Student: The target is the ribonuclease VapC from Alphaproteobacteria: MFVDASAWAAIILSEPEVDAFEAKVFNAGFVLTSALATWETVRAVMRVSLQSQAKVQMIVAGYQRGVGARLVPIGEAEQEQALLAHARFGKGVHPARLNMGDCFAYACARTNGVPLLYKGDDFPLTDIEVA

The starting binder is a nanobody, numbered sequentially: QVQLQESGGGVVGPGGSLRLACAFSGRTSSIVARAWFRQTPGEERDFVAAIFSRFGGASYGDFVEGRFTITRDNAKNTVNLQMNFLKPEDTADYYCAALDLLVPSEGFDYWGQGTQVTVSS

In silico complex, binder last:
């Protein structure tokens, strides 16, 4: 599965979905994420917790390492899929209102042939397979 | 406020085993990581192991090389360190630590008093 920033943040901030998301992550064969999803996760956790970047980075990295998360590259294929995702489902284009980070999470899941783990109402309005 | 109490330290021969325990008391709802560190006199603390998830999912310092296992017992509010194949280099004070998401500080926020592990022939 590819884990989106919305799901990482839900786990780390102990949001209502935390038990379900942790169970899915620990039962997955492969846990994938990206540098961009990690960047968004750190910023989201900083905004809510009001903690320093150094502290939040340690928490995020520690959790991701503990579950065996792998970073997948973002190259030309992901760039192309992210632009297509924005054209179809993007903010200002579609009710899904995918932002840049969402479009790259979508792209990485598509190019790696895996479902997406996410929180919220944006991705359900797309054609992505949910994890 | 969180309080941490280590136990299980002692003296063992090379190749032996010890099991350390850390009991947590107080408010733990915002604790996002529970860890073990070790320190020899005059040196900085070395990371040994940490657990960030309620379901397990541990990380280890490189020197551990598969010899130690961190586990969490949620019912007893404890974190344990099983240490196998101990070497003289493992001789140190071992500290339990916790990382609190809501404390405005750098690094680990709560520390136990330490328990001594001595590996001698």
């Amino acid at each position: 599965m590819f884990v989106d920033a919305s799901a990482w943040a839900a786990i780390i901030l102990s949001e209502p979905e935390v038990d379900a998301f942790e169970a899915k992550v620990f039962n997955a064969g492969f846990v994938l994420t990206s540098a961009l999803a990690t960047w968004e996760t750190v910023r989201a956790v900083m905004r809510v917790s009001l903690q320093s970047q150094a502290k939040v980075q340690m928490i995020v990295a520690g959790y991701q390492r503990g579950v065996g998360a792998r970073l997948v590259p973002i190259g030309e294929a992901e760039q192309e899929q992210a632009l297509l995702a924005h054209a179809r489902f993007g903010k200002g284009v579609h009710p899904a209102r995918l932002n840049m980070g969402d479009c790259f999470a979508y792209a990485c899941a598509r190019t790696n042939g895996v479902p997406l783990l996410y929180k919220g109402d944006d991705f359900p309005l797309t054609d992505i397979e949910v994890a | 406020q969180v309080q941490l109490q280590e136990s299980g330290g002692g003296v063992v021969g090379p190749g032996g085993s010890l099991r350390l325990a850390c009991a947590f008391s107080g408010r733990t709802s915002s604790i996002v990581a529970r860890a073990w560190f070790r320190q020899t006199p005059g040196e900085e603390r070395d990371f040994v192991a940490a657990i960030f998830s309620r379901f397990g999912g541990a990380s280890y310092g490189d020197f551990v090389e598969g010899r130690f296992t961190i586990t969490r017992d949620n019912a007893k509010n404890t974190v344990n360190l099983q240490m196998n194949f101990l070497k003289p280099e493992d001789t140190a004070d071992y500290y339990c630590a916790a990382l609190d998401l809501l404390v405005p500080s750098e690094g680990f926020d709560y520390w136990g008093q330490g328990t001594q592990v001595t590996v001698s022939s």

All structures and binding changes here are computed predictions, not measurements.

How does predicted affinity change with binder mutations Val32→Ala/Phe52→Ile/Arg54→Lys? Val32 packs against target Ile59, Phe52 against target Gly62 and Tyr63, and Arg54 forms salt bridges with target Asp19 and Glu22.

Tutor: Predicted affinity falls sharply. The binder has no reliable placement, so the three mutations cannot be judged separately.

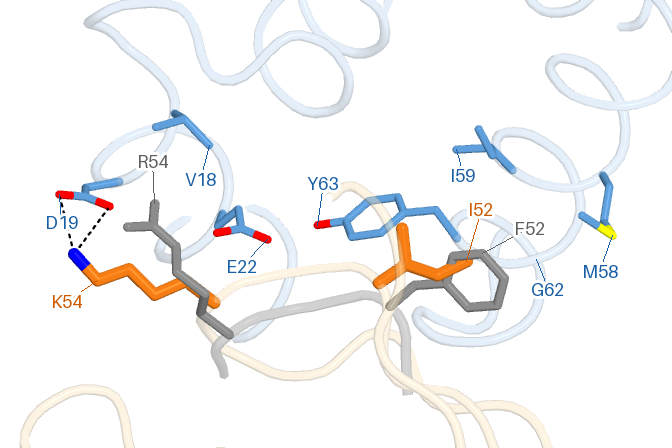
Phe52→Ile and Arg54→Lys near target Asp19, Glu22, Gly62 and Tyr63, with old side chains gray, new ones orange and target residues blue. Throughout, dashed lines are the polar contacts of just the one model drawn; the text counts only contacts that most of the models share.

Student: Does Leu102→Ile/Gly107→Ala weaken or strengthen the grip? In CDR3, Leu102 grazes target Gln51, and Gly107 target Lys55 and Met58.

Tutor: Neither, the predicted grip is essentially unchanged. Ile102 still grazes Gln51 and Ala107 has no consistent contact, suggesting both are peripheral. The starting design remains the current lead.

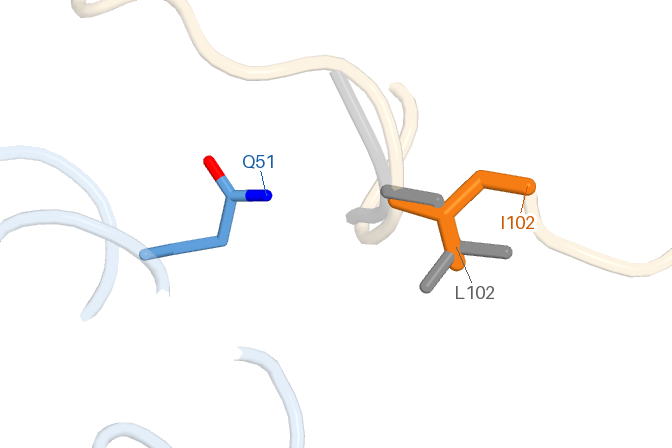
Leu102→Ile beside target Gln51.

Student: Does Arg54→Lys alone, in place of the arginine bridging target Asp19 and Glu22, hold on as well?

Tutor: Yes, about as well in the model, so the lead stands. Lysine keeps only the Asp19 salt bridge; retaining a positive charge near these acids may be enough.

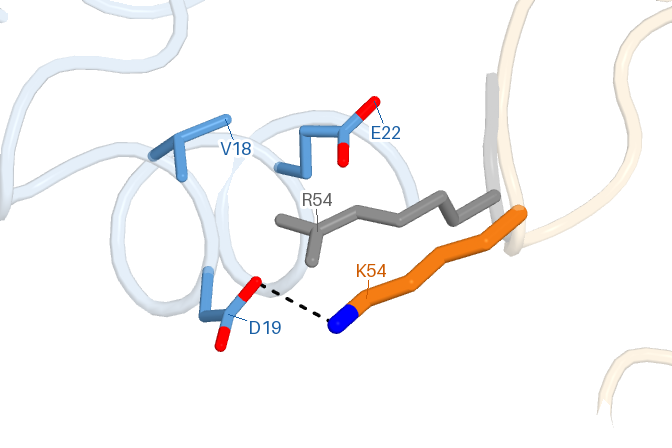
Arg54→Lys beside target Val18, Asp19 and Glu22.

Student: How does Phe55→Ile compare with the current lead? This CDR2 ring rests on target Glu22, Ala23 and Phe26.

Tutor: It outperforms the lead in predicted affinity and replaces it. Ile55 packs on Glu22 and Phe26, while binder Arg54 loses its Glu22 salt bridge. A smaller hydrophobic group may fit this helix better, though the contacts don't explain the gain.

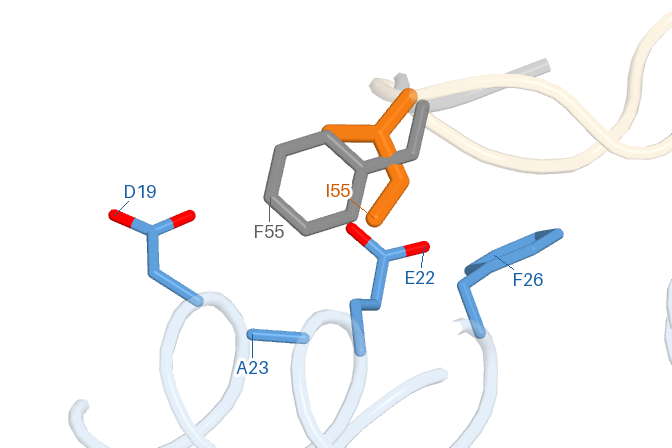
Phe55→Ile beside target Glu22, Ala23 and Phe26.

Student: Does Phe52→Ile/Leu102→Asn hurt or help? Phe52 now lies against target Ile59, Gly62 and Tyr63, and Leu102 brushes target Gln51.

Tutor: It hurts predicted binding badly, leaving no trustworthy pose. Losing the well-packed ring is the likelier cause, but this pair cannot establish that.

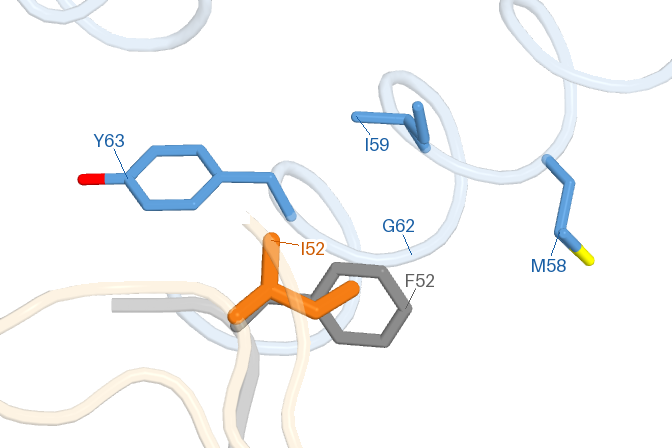
Phe52→Ile near target Ile59, Gly62 and Tyr63.

Student: What happens to affinity with Ser105→Gly/Glu106→Asp/Phe108→Trp in CDR3? Ser105 skims target Gln51 and Lys55, Glu106 hydrogen-bonds to target Ser52, and Phe108 has no regular partner.

Tutor: Predicted affinity rises, making this the current lead. Gly105 also skims Ser52, Asp106 keeps the hydrogen bond with a shorter side chain, and Trp108 just reaches target Met58. The loop may sit more snugly, but no single mutation can take the credit.

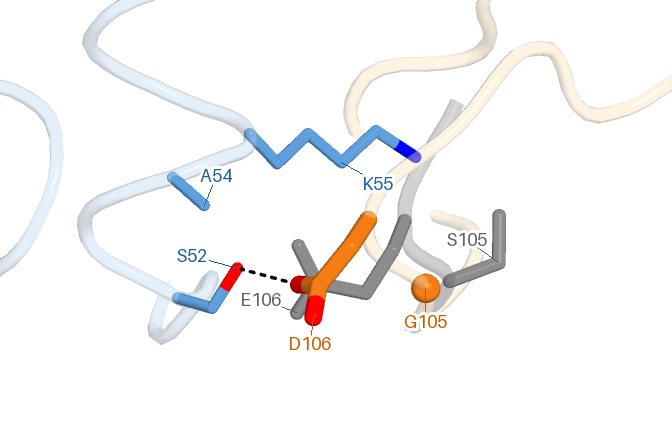
Glu106→Asp and Ser105→Gly near target Ser52, Ala54 and Lys55.

Student: Does Phe52→Ile by itself, removing the ring from target Ile59, Gly62 and Tyr63, loosen or tighten the grip?

Tutor: It greatly loosens the predicted grip, and no dependable pose emerges. Glycine has no side chain, so the target helix probably needs binder bulk over Gly62, which isoleucine alone may not supply.

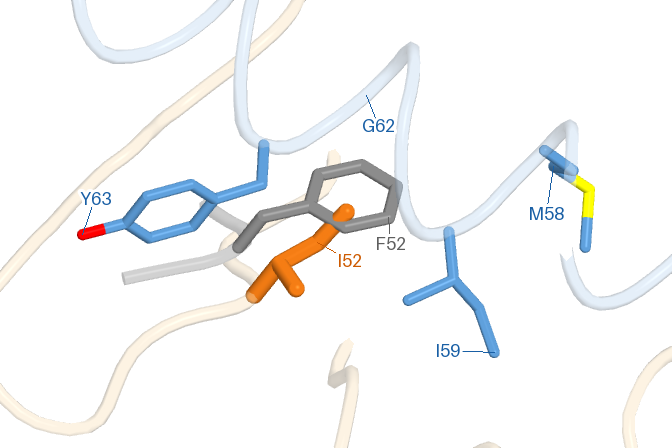
Phe52→Ile beside target Met58, Ile59, Gly62 and Tyr63.

Student: Does Ile55→Phe/Gly105→Ser/Trp108→Phe hold on as well? Ile55 packs on target Glu22 and Phe26, Gly105 skims target Gln51, Ser52 and Lys55, and Trp108 grazes target Met58.

Tutor: No, it is predicted to hold far less well. Phe55 regains target Ala23, Ser105 keeps the light contacts, and Phe108 loses Met58. Binder Arg54 trades hydrogen bonds to target Ser14 and Glu22 for an Asp19 salt bridge. Only Asp106 survives from the earlier gains, so it seems insufficient alone.

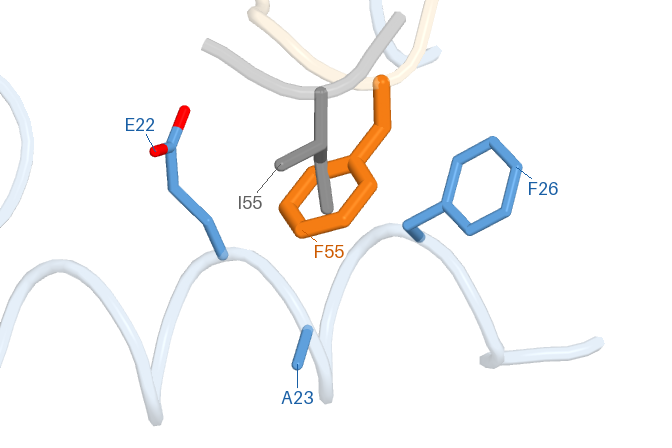
Ile55→Phe beside target Glu22, Ala23 and Phe26.

Student: How does Val32→Leu/Ile55→Asp/Asp106→Leu compare? Val32 meets target Ile59, Ile55 target Glu22 and Phe26, and Asp106 bonds to target Ser52.

Tutor: It falls far short in predicted affinity, with no credible placement. Asp55 could repel Glu22, Leu106 has no side-chain hydrogen bond to offer, and Leu32 might crowd Ile59; any could contribute.

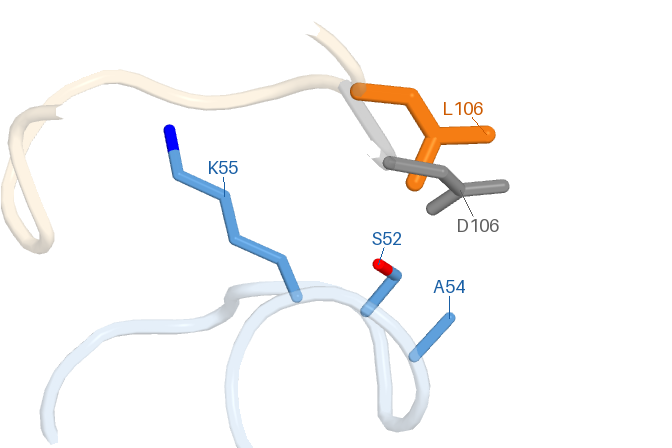
Asp106→Leu near target Ser52, Ala54 and Lys55.

Student: Does Ala33→Leu/Phe52→Ile hurt or help? Ala33, in CDR1, makes no consistent contact, while Phe52 covers target Ile59, Gly62 and Tyr63.

Tutor: It helps predicted binding and becomes the current lead. Leu33 takes over Gly62, and Ile52 packs on target Tyr63 and Gly66. Binder Ala58 gains a backbone hydrogen bond with Gly66, and binder Leu101 reaches Ile59, though binder Ser53 loses its packing. Ile52 alone fares badly on the same background, so Leu33 apparently compensates by filling the space the ring leaves.

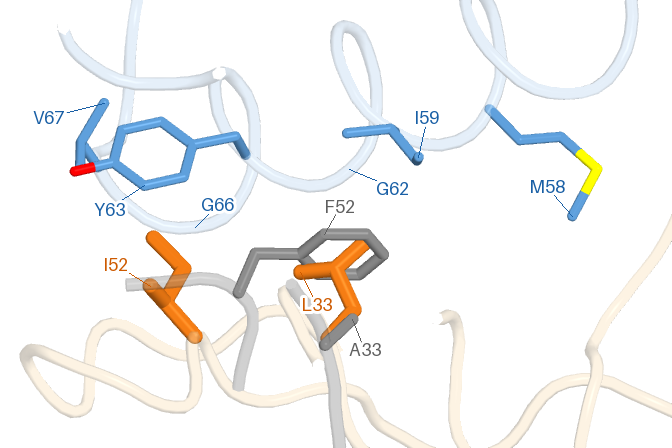
Phe52→Ile and Ala33→Leu near target Gly62, Tyr63 and Gly66.

Student: How does affinity respond to Leu102→Val, where leucine hardly reaches target Gln51?

Tutor: Predicted affinity holds steady, and the lead stays. Valine makes the same glancing contact, so side-chain size seems to matter little here.

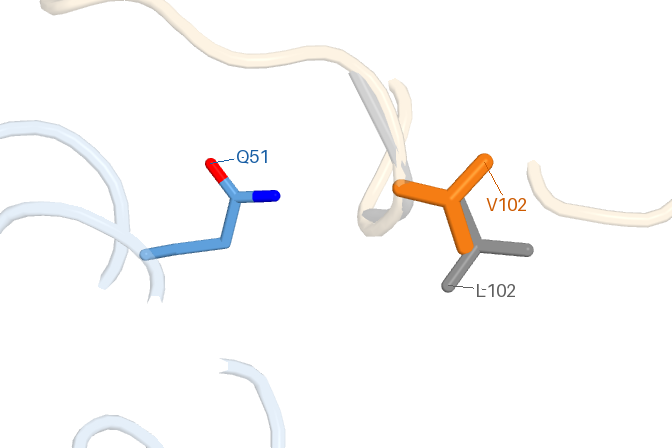
Leu102→Val beside target Gln51.

Student: Does Ile52→Phe/Leu101→Trp weaken or strengthen the grip? Ile52 packs on target Tyr63 and Gly66; Leu101 nestles among target Leu13, Ser49 and Ile59, with a backbone bond to Gln51.

Tutor: It weakens the predicted grip greatly. Trp101 keeps those contacts and adds target Val45. Phe52 returns to target Gly62 and Tyr63, while binder Leu33 loses Gly62 and binder Ala58 its backbone bond. Phe52 and Leu33 may compete for space, or tryptophan may be too large.

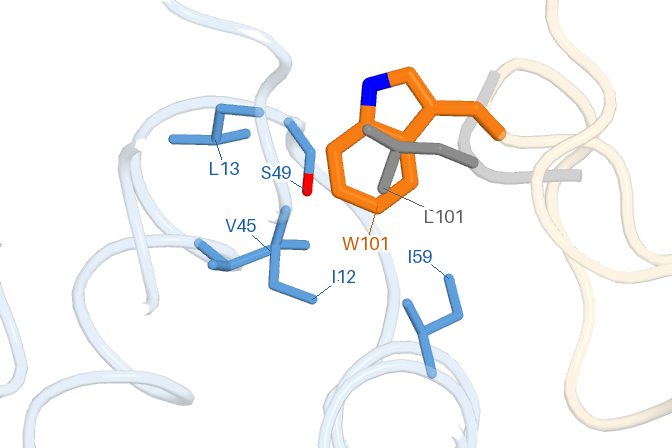
Leu101→Trp among target Leu13, Val45, Ser49 and Ile59.

Student: Does Ile52→Asp, at that same contact with target Tyr63 and Gly66, hold on as well?

Tutor: No, the modelled hold is weaker. Asp52 keeps only Tyr63, which binder Val32 and Leu33 now also touch, while binder Leu99 and Leu101 lose target Ile59. A charge probably suits this nonpolar patch poorly and shifts the binder.

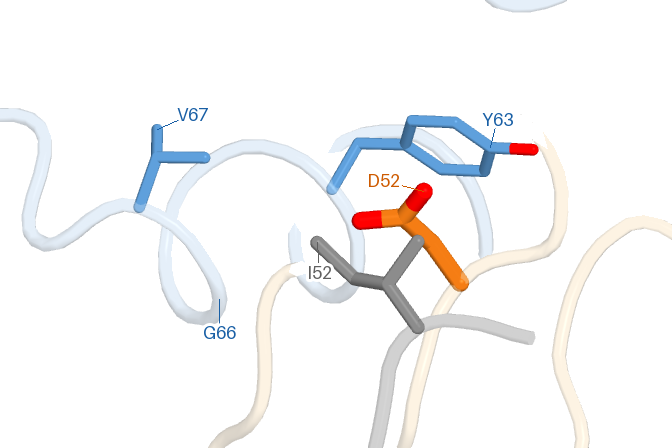
Ile52→Asp near target Tyr63, Gly66 and Val67.

Student: How does Ile52→Thr/Pro104→Asn compare? Ile52 sits on target Tyr63 and Gly66, and Pro104 brushes target Gln51 and Lys55.

Tutor: It falls well short of the lead in predicted affinity. Asn104 hydrogen-bonds to Gln51, but Thr52 keeps only Tyr63, and binder Leu99 and Leu101 again lose target Ile59. The resemblance to Asp52 implicates a small polar residue there, although Asn104 may contribute.

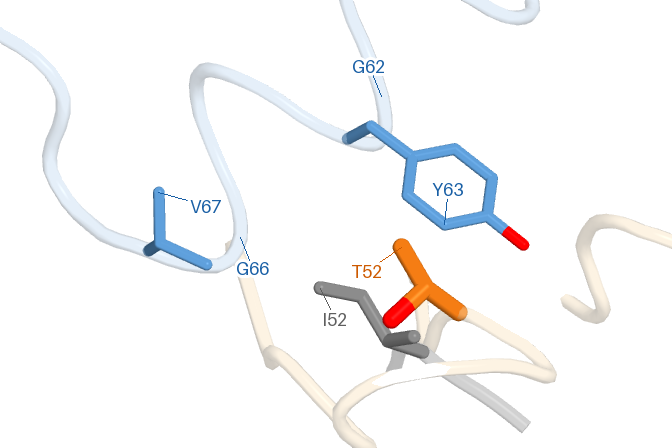
Ile52→Thr near target Gly62, Tyr63 and Gly66.

Student: Does Pro104→Tyr, replacing that light contact with target Gln51 and Lys55, hurt or help?

Tutor: Neither, by prediction, so it is not kept. Tyr104 packs on target Gln51 and Ser52, and binder Val103 and Gly105 gain backbone bonds to Gln51. Losing proline's rigidity might offset these additions.

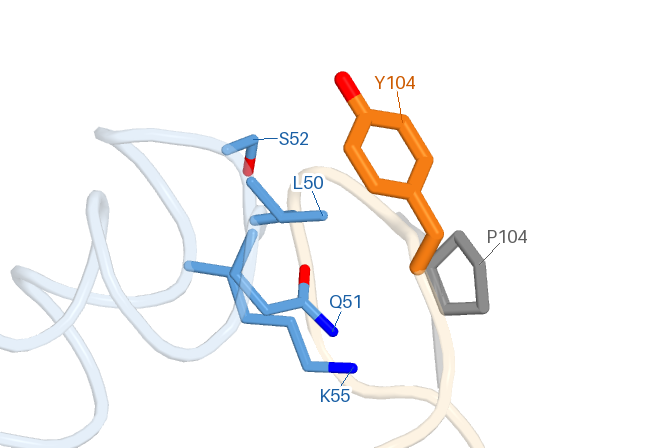
Pro104→Tyr beside target Gln51, Ser52 and Lys55.

Student: What does Gly105→Ser do to affinity? The glycine backbone now hydrogen-bonds to target Ser52.

Tutor: Predicted affinity stays level, as does the lead. Serine makes the same bond, which needs no particular side chain.

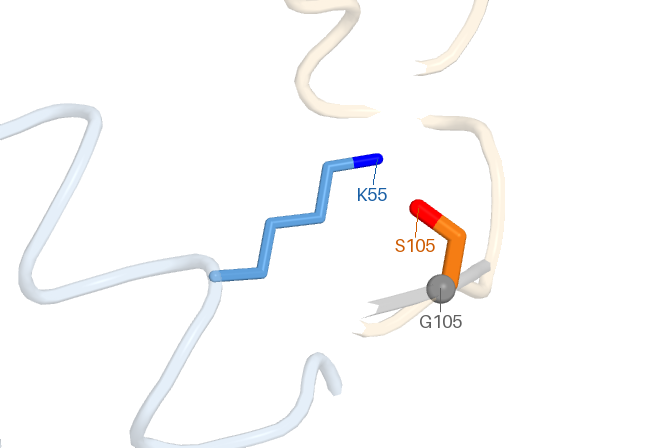
Gly105→Ser near target Lys55.

Student: Does Gly57→Leu, where the CDR2 glycine grazes target Gly66, weaken or strengthen the grip?

Tutor: Neither, the predicted grip is much the same. Leu57 packs on target Phe26 and Val67, and binder Phe47 and Tyr60 engage target Arg65, but binder Ala58 loses its bond to Gly66. Gains and losses may cancel, and the lead is unchanged.

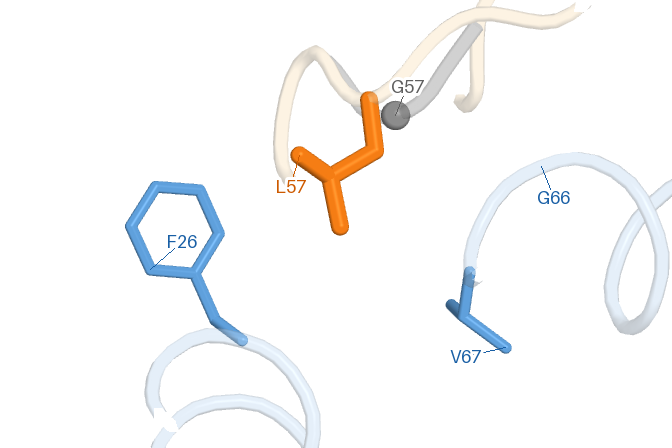
Gly57→Leu near target Phe26, Gly66 and Val67.

Student: Which design is best overall, and what does this target want?

Tutor: The best carries Ala33→Leu/Phe52→Ile/Phe55→Ile/Ser105→Gly/Glu106→Asp/Phe108→Trp, with a confidently modelled interface and far better predicted binding than the start: QVQLQESGGGVVGPGGSLRLACAFSGRTSSIVLRAWFRQTPGEERDFVAAIISRIGGASYGDFVEGRFTITRDNAKNTVNLQMNFLKPEDTADYYCAALDLLVPGDGWDYWGQGTQVTVSS

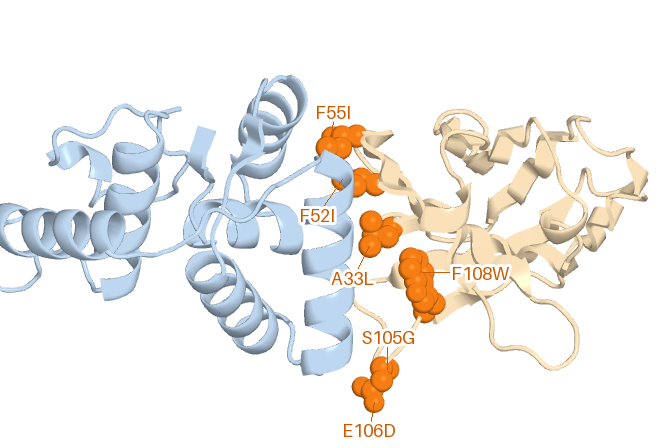
The final complex, with the target pale blue, the binder pale orange and side chains differing from the start as orange spheres.

Tutor: The predictions favor hydrophobic cover along the target helix from Met58 to Gly66, supplied by binder Val32, Leu33, Ile52, Leu99, Leu101 and Trp108. Positions 33 and 52 work together, with leucine over target Gly62 and isoleucine against Tyr63 and Gly66. At binder position 55, isoleucine is preferred to phenylalanine against target Glu22 and Phe26.

Polar partners complete the modelled interface: a positive residue at binder position 54 near target Asp19 and Glu22, binder Asp106 bonding to target Ser52, and binder Asp109 pairing with target Lys55. The CDR3 backbone also bonds to target Gln51, Ser52 and Lys55. Binder positions 57, 102, 104 and 105 each tolerate a substitution without gain.

The predictions argue against shrinking Phe52 without adding bulk at 33, putting small polar or charged residues at 52, and combining Phe52 with Trp101 alongside Leu33. Extra contacts alone do not guarantee better predicted binding.